# Designing a minibinder against fatty acid synthase subunit Lsd1

The target is a portion of the eukaryotic fatty acid synthase alpha subunit Lsd1.

Target sequence: MSQQADSEKVALEYLAQQQAQSLVRQTGIGVDIELIADINIENETFIERNFTAAEQEYCWARPNPHASFAGKWCAKEAVIKAVSSADLEHEKVWVKGSAAPLIDIEITIGASGAPMVVLHGEAKEAVEKTGVTQIKVSISHIDKFAIATAIANMW

Starting binder, 70 residues: DDNDNVAVAVARDPDGDELIVIMTVNPNVVIILIQYGDKFLIIRITPNGIQVYRSDDDDFFDDFDDDDDQ

The site centres on target strands spanning Ile29 to Leu35 and Ser138 to Ile151, where hydrophobic side chains lie among polar ones. All structures and binding outcomes here are computed by a model, not measured. Each step mutates the incumbent, the best binder so far, which stays unless a variant outranks it.

## Step 1

Problem: What do R12S and L19A, in the binder's first and second strands, do together?

Solution: The pair ranks worse, and the pose shifts. Leu19 lies against target Ile33, Ile142, Phe145 and Ile147, whereas alanine reaches only Phe145. Position 12 grazes target Leu35 and Phe145 either way. Lost hydrophobic packing is a plausible cost, but either mutation could be responsible.

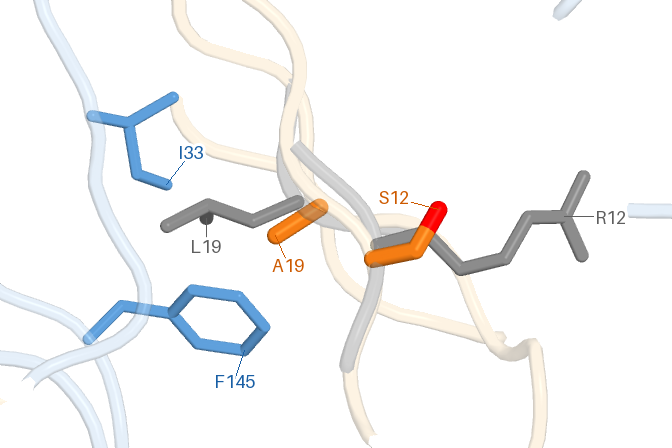
R12S and L19A near target Ile33 and Phe145, with old side chains gray, new ones orange and target residues blue. Each close-up shows one of several predicted models, with close polar atoms joined by dashes; the text counts only contacts that most of the models share.

## Step 2

Problem: How does the loop mutation D66F fare?

Solution: The modelled interface improves, making this the incumbent. Asp66 has no stable contact, and phenylalanine only brushes target Ser138, Ile139 and Ser140. However, binder Asp67 gains a hydrogen bond to Ser138, and binder Asp68 a backbone bond to Ile139. The benefit may come from settling the loop against this strand.

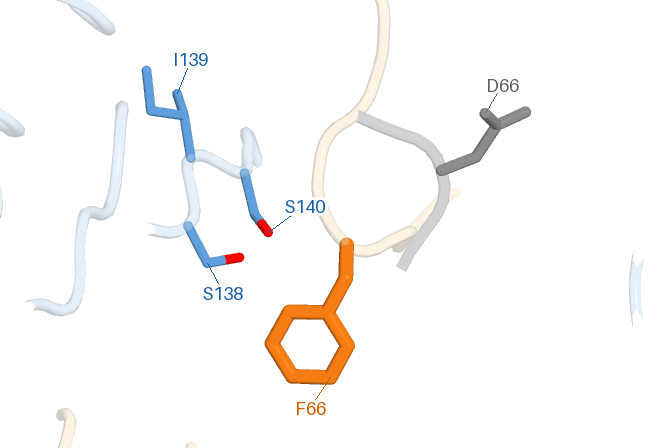
D66F beside target Ser138, Ile139 and Ser140.

## Step 3

Problem: Is N5K, in the first strand, expected to help or hurt?

Solution: It is expected to help and is carried forward. Asn5 only skims target Thr27 and Ile29, while lysine rests against both and hydrogen-bonds to the Thr27 backbone. Its longer chain probably supplies both packing and reach.

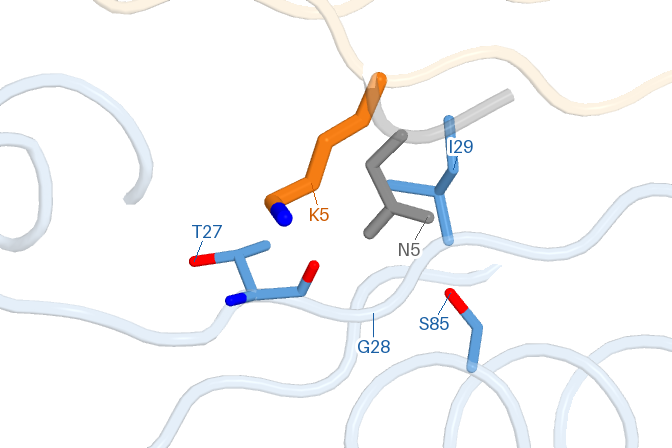
N5K near target Thr27, Gly28 and Ile29.

## Step 4

Problem: What follows from M23L and V25I in the second strand?

Solution: The pair is predicted to be neutral. Position 23 keeps target Val31 and Thr149 but trades Ile151 for Ile29. Isoleucine at 25 retains Ile29 and adds target Tyr14 and Ile151. Similar hydrophobic side chains seem to cover much the same surface.

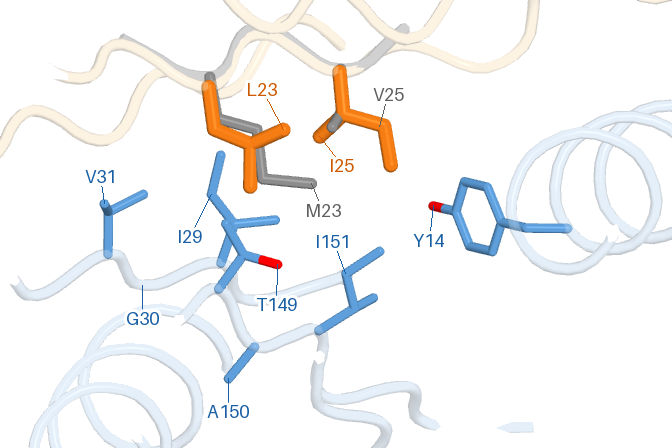
M23L and V25I among target Tyr14, Ile29, Val31, Thr149 and Ile151.

## Step 5

Problem: How do I20Q in the second strand and F61Y in the loop compare with the incumbent?

Solution: They come out far behind in the prediction. Position 20 only grazes target Ile33 with either side chain. Phe61 leans on target Ile142, but tyrosine finds no lasting partner. That loss is a suspect, although this step cannot separate the mutations.

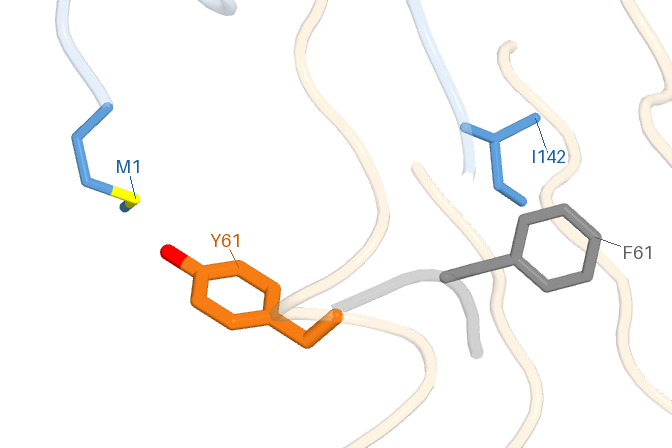
F61Y with target Met1 and Ile142.

## Step 6

Problem: What happens with F66N in the loop?

Solution: The modelled interface deteriorates. In the incumbent, Phe66 touches target Ala11; asparagine instead hydrogen-bonds to target Asp6. The pose shifts, and binder Asp67 loses target Pro115 and its bond to Ser138. Phenylalanine has now outranked both aspartate and asparagine, perhaps because it positions its neighbours better.

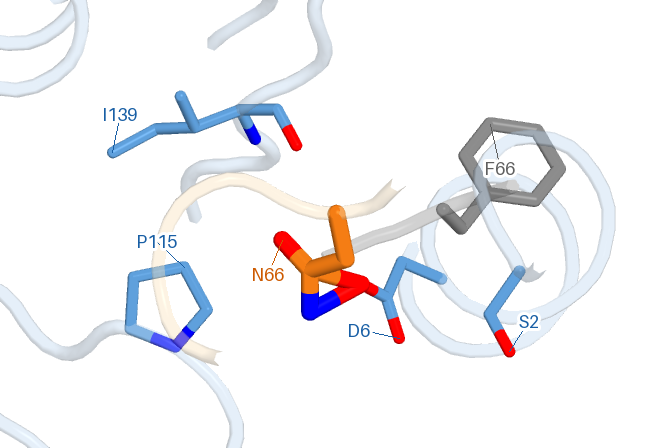
F66N with target Asp6, Pro115 and Ile139.

## Step 7

Problem: What is the effect of L19Y in the second strand with P27H in a loop?

Solution: The variant ranks far worse, and the model cannot place it reliably. In the incumbent, Leu19 meets target Ile33, Phe145 and Ile147, while Pro27 skims target Gln19 and Ser22. Tyrosine may fit that hydrophobic patch poorly, or losing proline may alter the loop; there are no dependable new contacts to judge by.

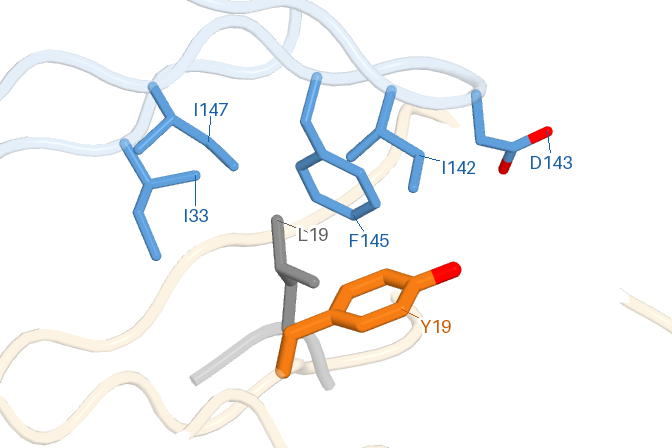
L19Y near target Ile33, Ile142, Phe145 and Ile147.

## Step 8

Problem: How do the strand mutations D13W and L19H fare?

Solution: They are predicted to be strongly deleterious, and the binding mode is uncertain. Tryptophan cannot form Asp13's salt bridge with target Lys144, and histidine is more polar than the leucine facing target Ile33, Phe145 and Ile147. Either change might explain the result.

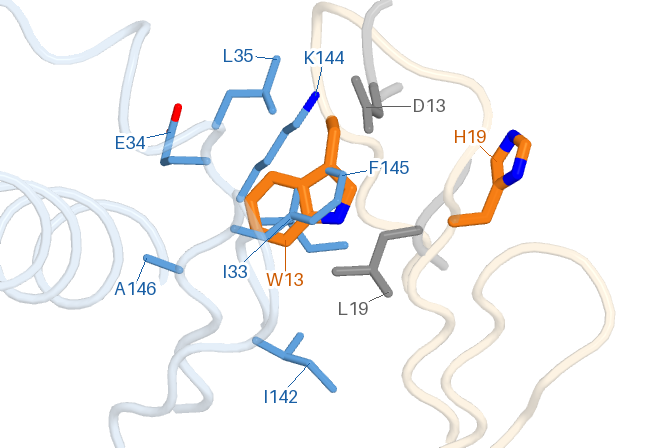
D13W and L19H near target Ile33, Lys144 and Phe145.

## Step 9

Problem: What do A11K and I22T, in the first and second strands, achieve?

Solution: The pair comes out ahead in the prediction, and both mutations enter the incumbent. Lys11 keeps alanine's contacts with target Ile33 and Phe145, adds Leu35 and forms a salt bridge with Glu34. Binder Pro14 also gains Leu35. Position 22 has no persistent contact before or after. Lysine offers the visible explanation, but it is never tested alone.

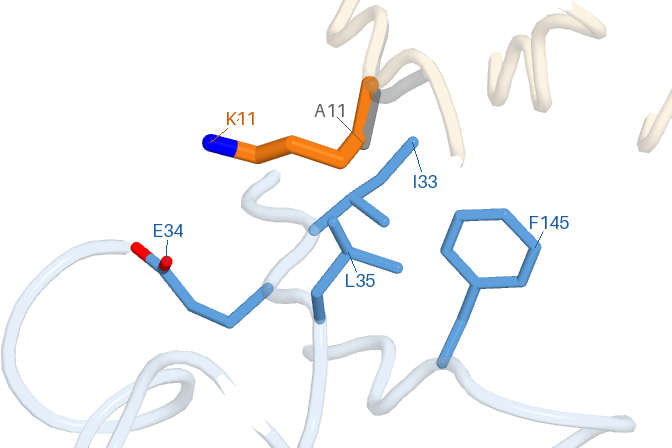
A11K beside target Ile33, Glu34, Leu35 and Phe145.

## Step 10

Problem: Does the loop mutation N28F change the ranking?

Solution: It ranks about the same. Neither side chain holds a contact with the target, so the ring apparently has nothing to bury against. Elsewhere, binder Lys5 gains target Arg25 and binder Ile50 loses target Leu12, with no evident net effect.

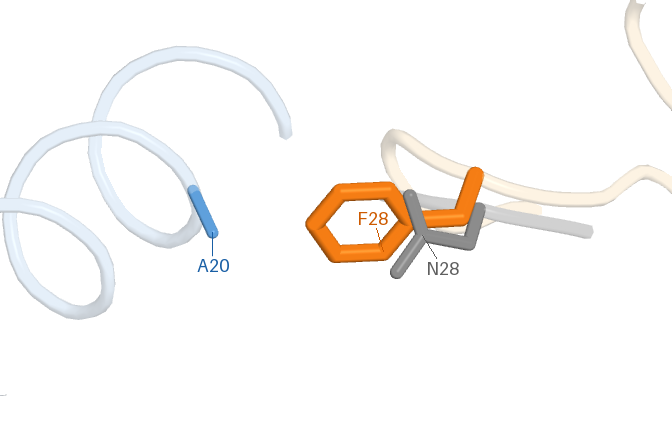
N28F with target Ala20.

## Step 11

Problem: What happens when the loop receives F60L and F61V?

Solution: The modelled interface deteriorates. Both phenylalanines contact target Ile142. Leu60 keeps it but loses target Asp143, while Val61 merely brushes target Glu8. The pose shifts, and binder Lys11 loses its salt bridge to target Glu34. Smaller side chains may brace the loop less well, though their separate effects are unknown.

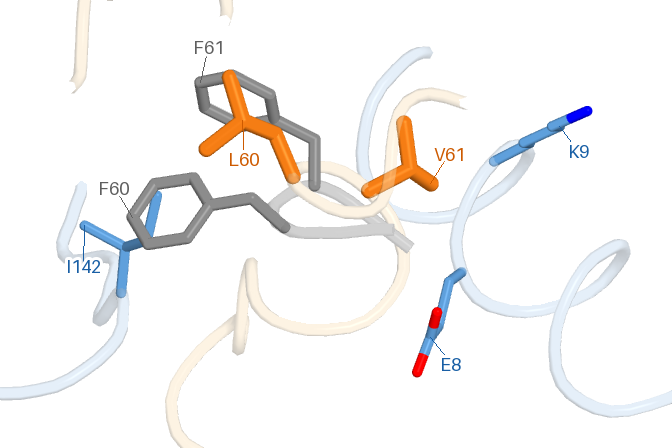
F60L and F61V with target Glu8, Lys9 and Ile142.

## Step 12

Problem: How does L19F in the second strand fare with Q70M at the binder's end?

Solution: The combination is expected to hurt. Phe19 keeps target Ile33, Phe145 and Ile147 and adds Ile142. Met70 settles on target His141, whereas glutamine grazes target Arg62 and Pro63. Yet binder Lys11 loses target Leu35, and binder Tyr36 loses Phe145. The added bulk may displace neighbours, but neither mutation is isolated.

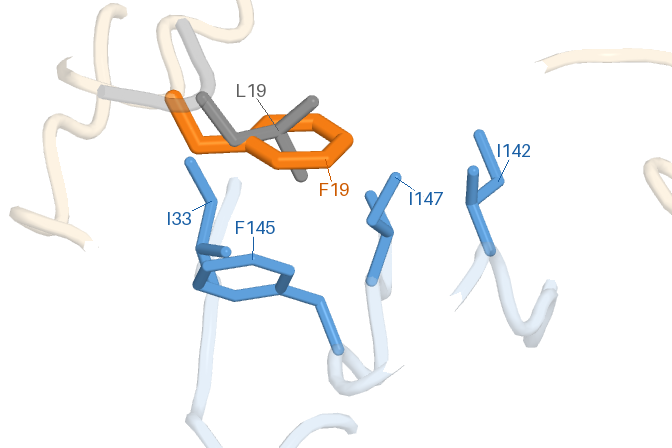
L19F among target Ile33, Ile142, Phe145 and Ile147.

## Step 13

Problem: What does F61Y do alone?

Solution: It ranks far worse. The residue leaves target Ile142 for His141, where it makes backbone hydrogen bonds. The pose shifts, and binder Lys11 loses target Glu34 and Leu35. Tyrosine therefore could account for step 5 by itself. Since valine also loses Ile142, phenylalanine's large, nonpolar ring seems best suited here.

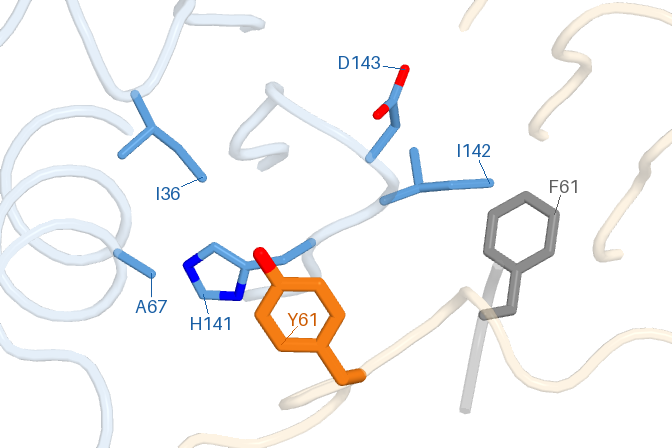
F61Y near target His141, Ile142 and Asp143.

## Step 14

Problem: What follows from P14F, in the loop after the first strand?

Solution: It is predicted to be deleterious. Both residues touch target Leu35, yet the binder adopts a different pose. That contact does not explain the result; proline's restricted backbone may help shape the turn.

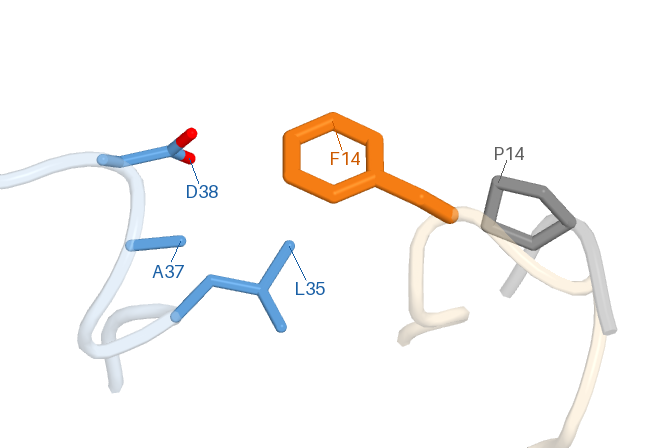
P14F with target Leu35, Ala37 and Asp38.

## Step 15

Problem: How does V6R in the first strand fare?

Solution: The prediction is essentially unchanged. Valine and arginine both only skim target Ile29. In a strand, adjacent side chains point opposite ways, so this one probably faces away from the surface that binder Lys5 and Ala7 engage.

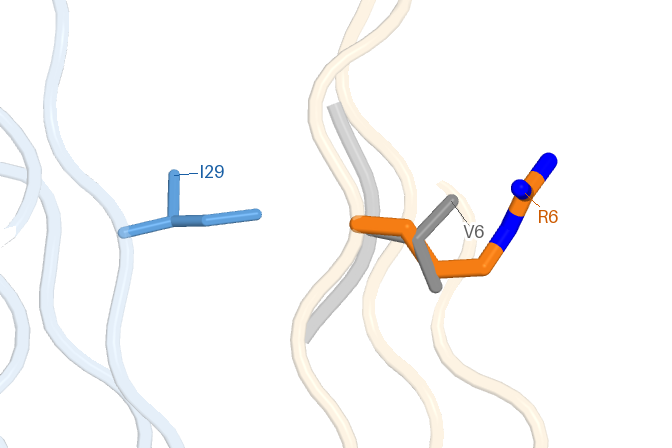
V6R near target Ile29.

## Step 16

Problem: What does R12S do alone?

Solution: It comes out behind in the prediction, in a different pose. Arginine grazes target Leu35, and serine grazes Leu35 and Phe145, which leaves the result unexplained. It does show that step 1 cannot be attributed to L19A alone.

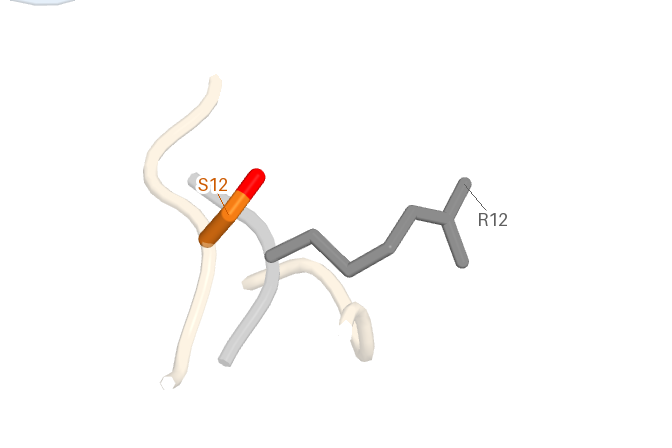
R12S, with no target residue near enough to draw.

## Step 17

Problem: What is the effect of V21A in the second strand with D68N in the loop?

Solution: The modelled interface deteriorates. Val21 spans target Val31, Ile33 and Ile147, while alanine keeps only Ile33. Asp68 hydrogen-bonds with target Ile139 and His141, but asparagine holds no contact. Either loss could matter.

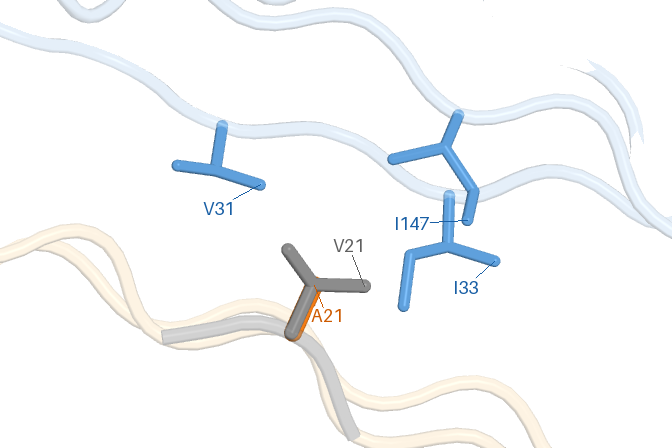
V21A facing target Val31, Ile33 and Ile147.

## Step 18

Problem: How does the loop mutation F64L compare?

Solution: It is predicted to be neutral. Leucine keeps target Ile142 but gives up Ser140. As the pose shifts, binder Phe66 picks up Ser140, and binder Asp65 moves its backbone bond from Ser140 to target His141. The loop appears able to compensate.

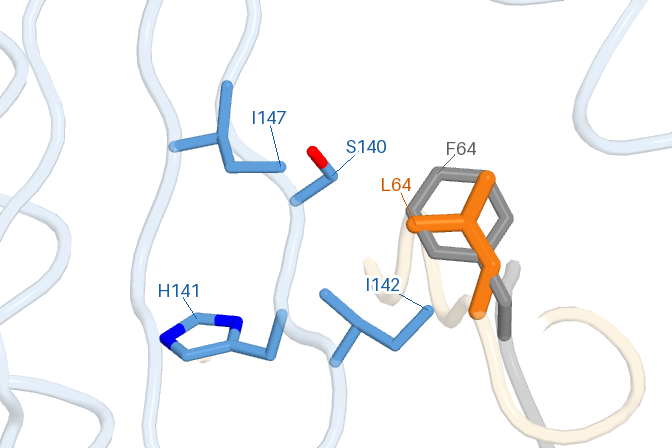
F64L with target Ser140, His141, Ile142 and Ile147.

## What the predictions favor

The best design is the incumbent from step 9, carrying N5K, A11K, I22T and D66F. It ranks far better than the start, with a confidently modelled interface.

Final sequence: DDNDKVAVAVKRDPDGDELIVTMTVNPNVVIILIQYGDKFLIIRITPNGIQVYRSDDDDFFDDFDFDDDQ

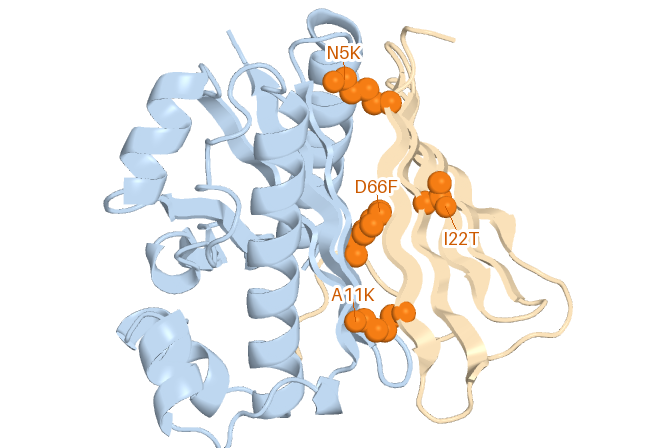
The final complex, with the target pale blue, the binder pale orange and side chains that differ from the start as orange spheres.

The predictions favor a hydrophobic strand face over target Ile29, Val31, Ile33, Phe145 and Ile147. The binder supplies Ala7, Ala9, Leu19, Val21, Met23 and Val25, with similar side chains tolerated at 23 and 25 together. Every variant replacing Leu19 ranks worse, though each carries a second mutation.

At the edges, the best design places Lys5 by the target's Thr27 backbone, Lys11 by target Glu34 and Asp13 by target Lys144. In the binder's acidic loop, the predictions favor Phe61 against target Ile142 and phenylalanine at 66, with Asp67 and Asp68 hydrogen-bonding along target Ser138 to His141. Position 64 accepts leucine, and the changes tried at 6 and 28 make little difference.

The predictions argue against tyrosine at binder position 61, small polar residues at 66, serine at 12, phenylalanine at 14, and shrinking Phe60 and Phe61 together. New contacts offer little when they come at the expense of the surrounding ones.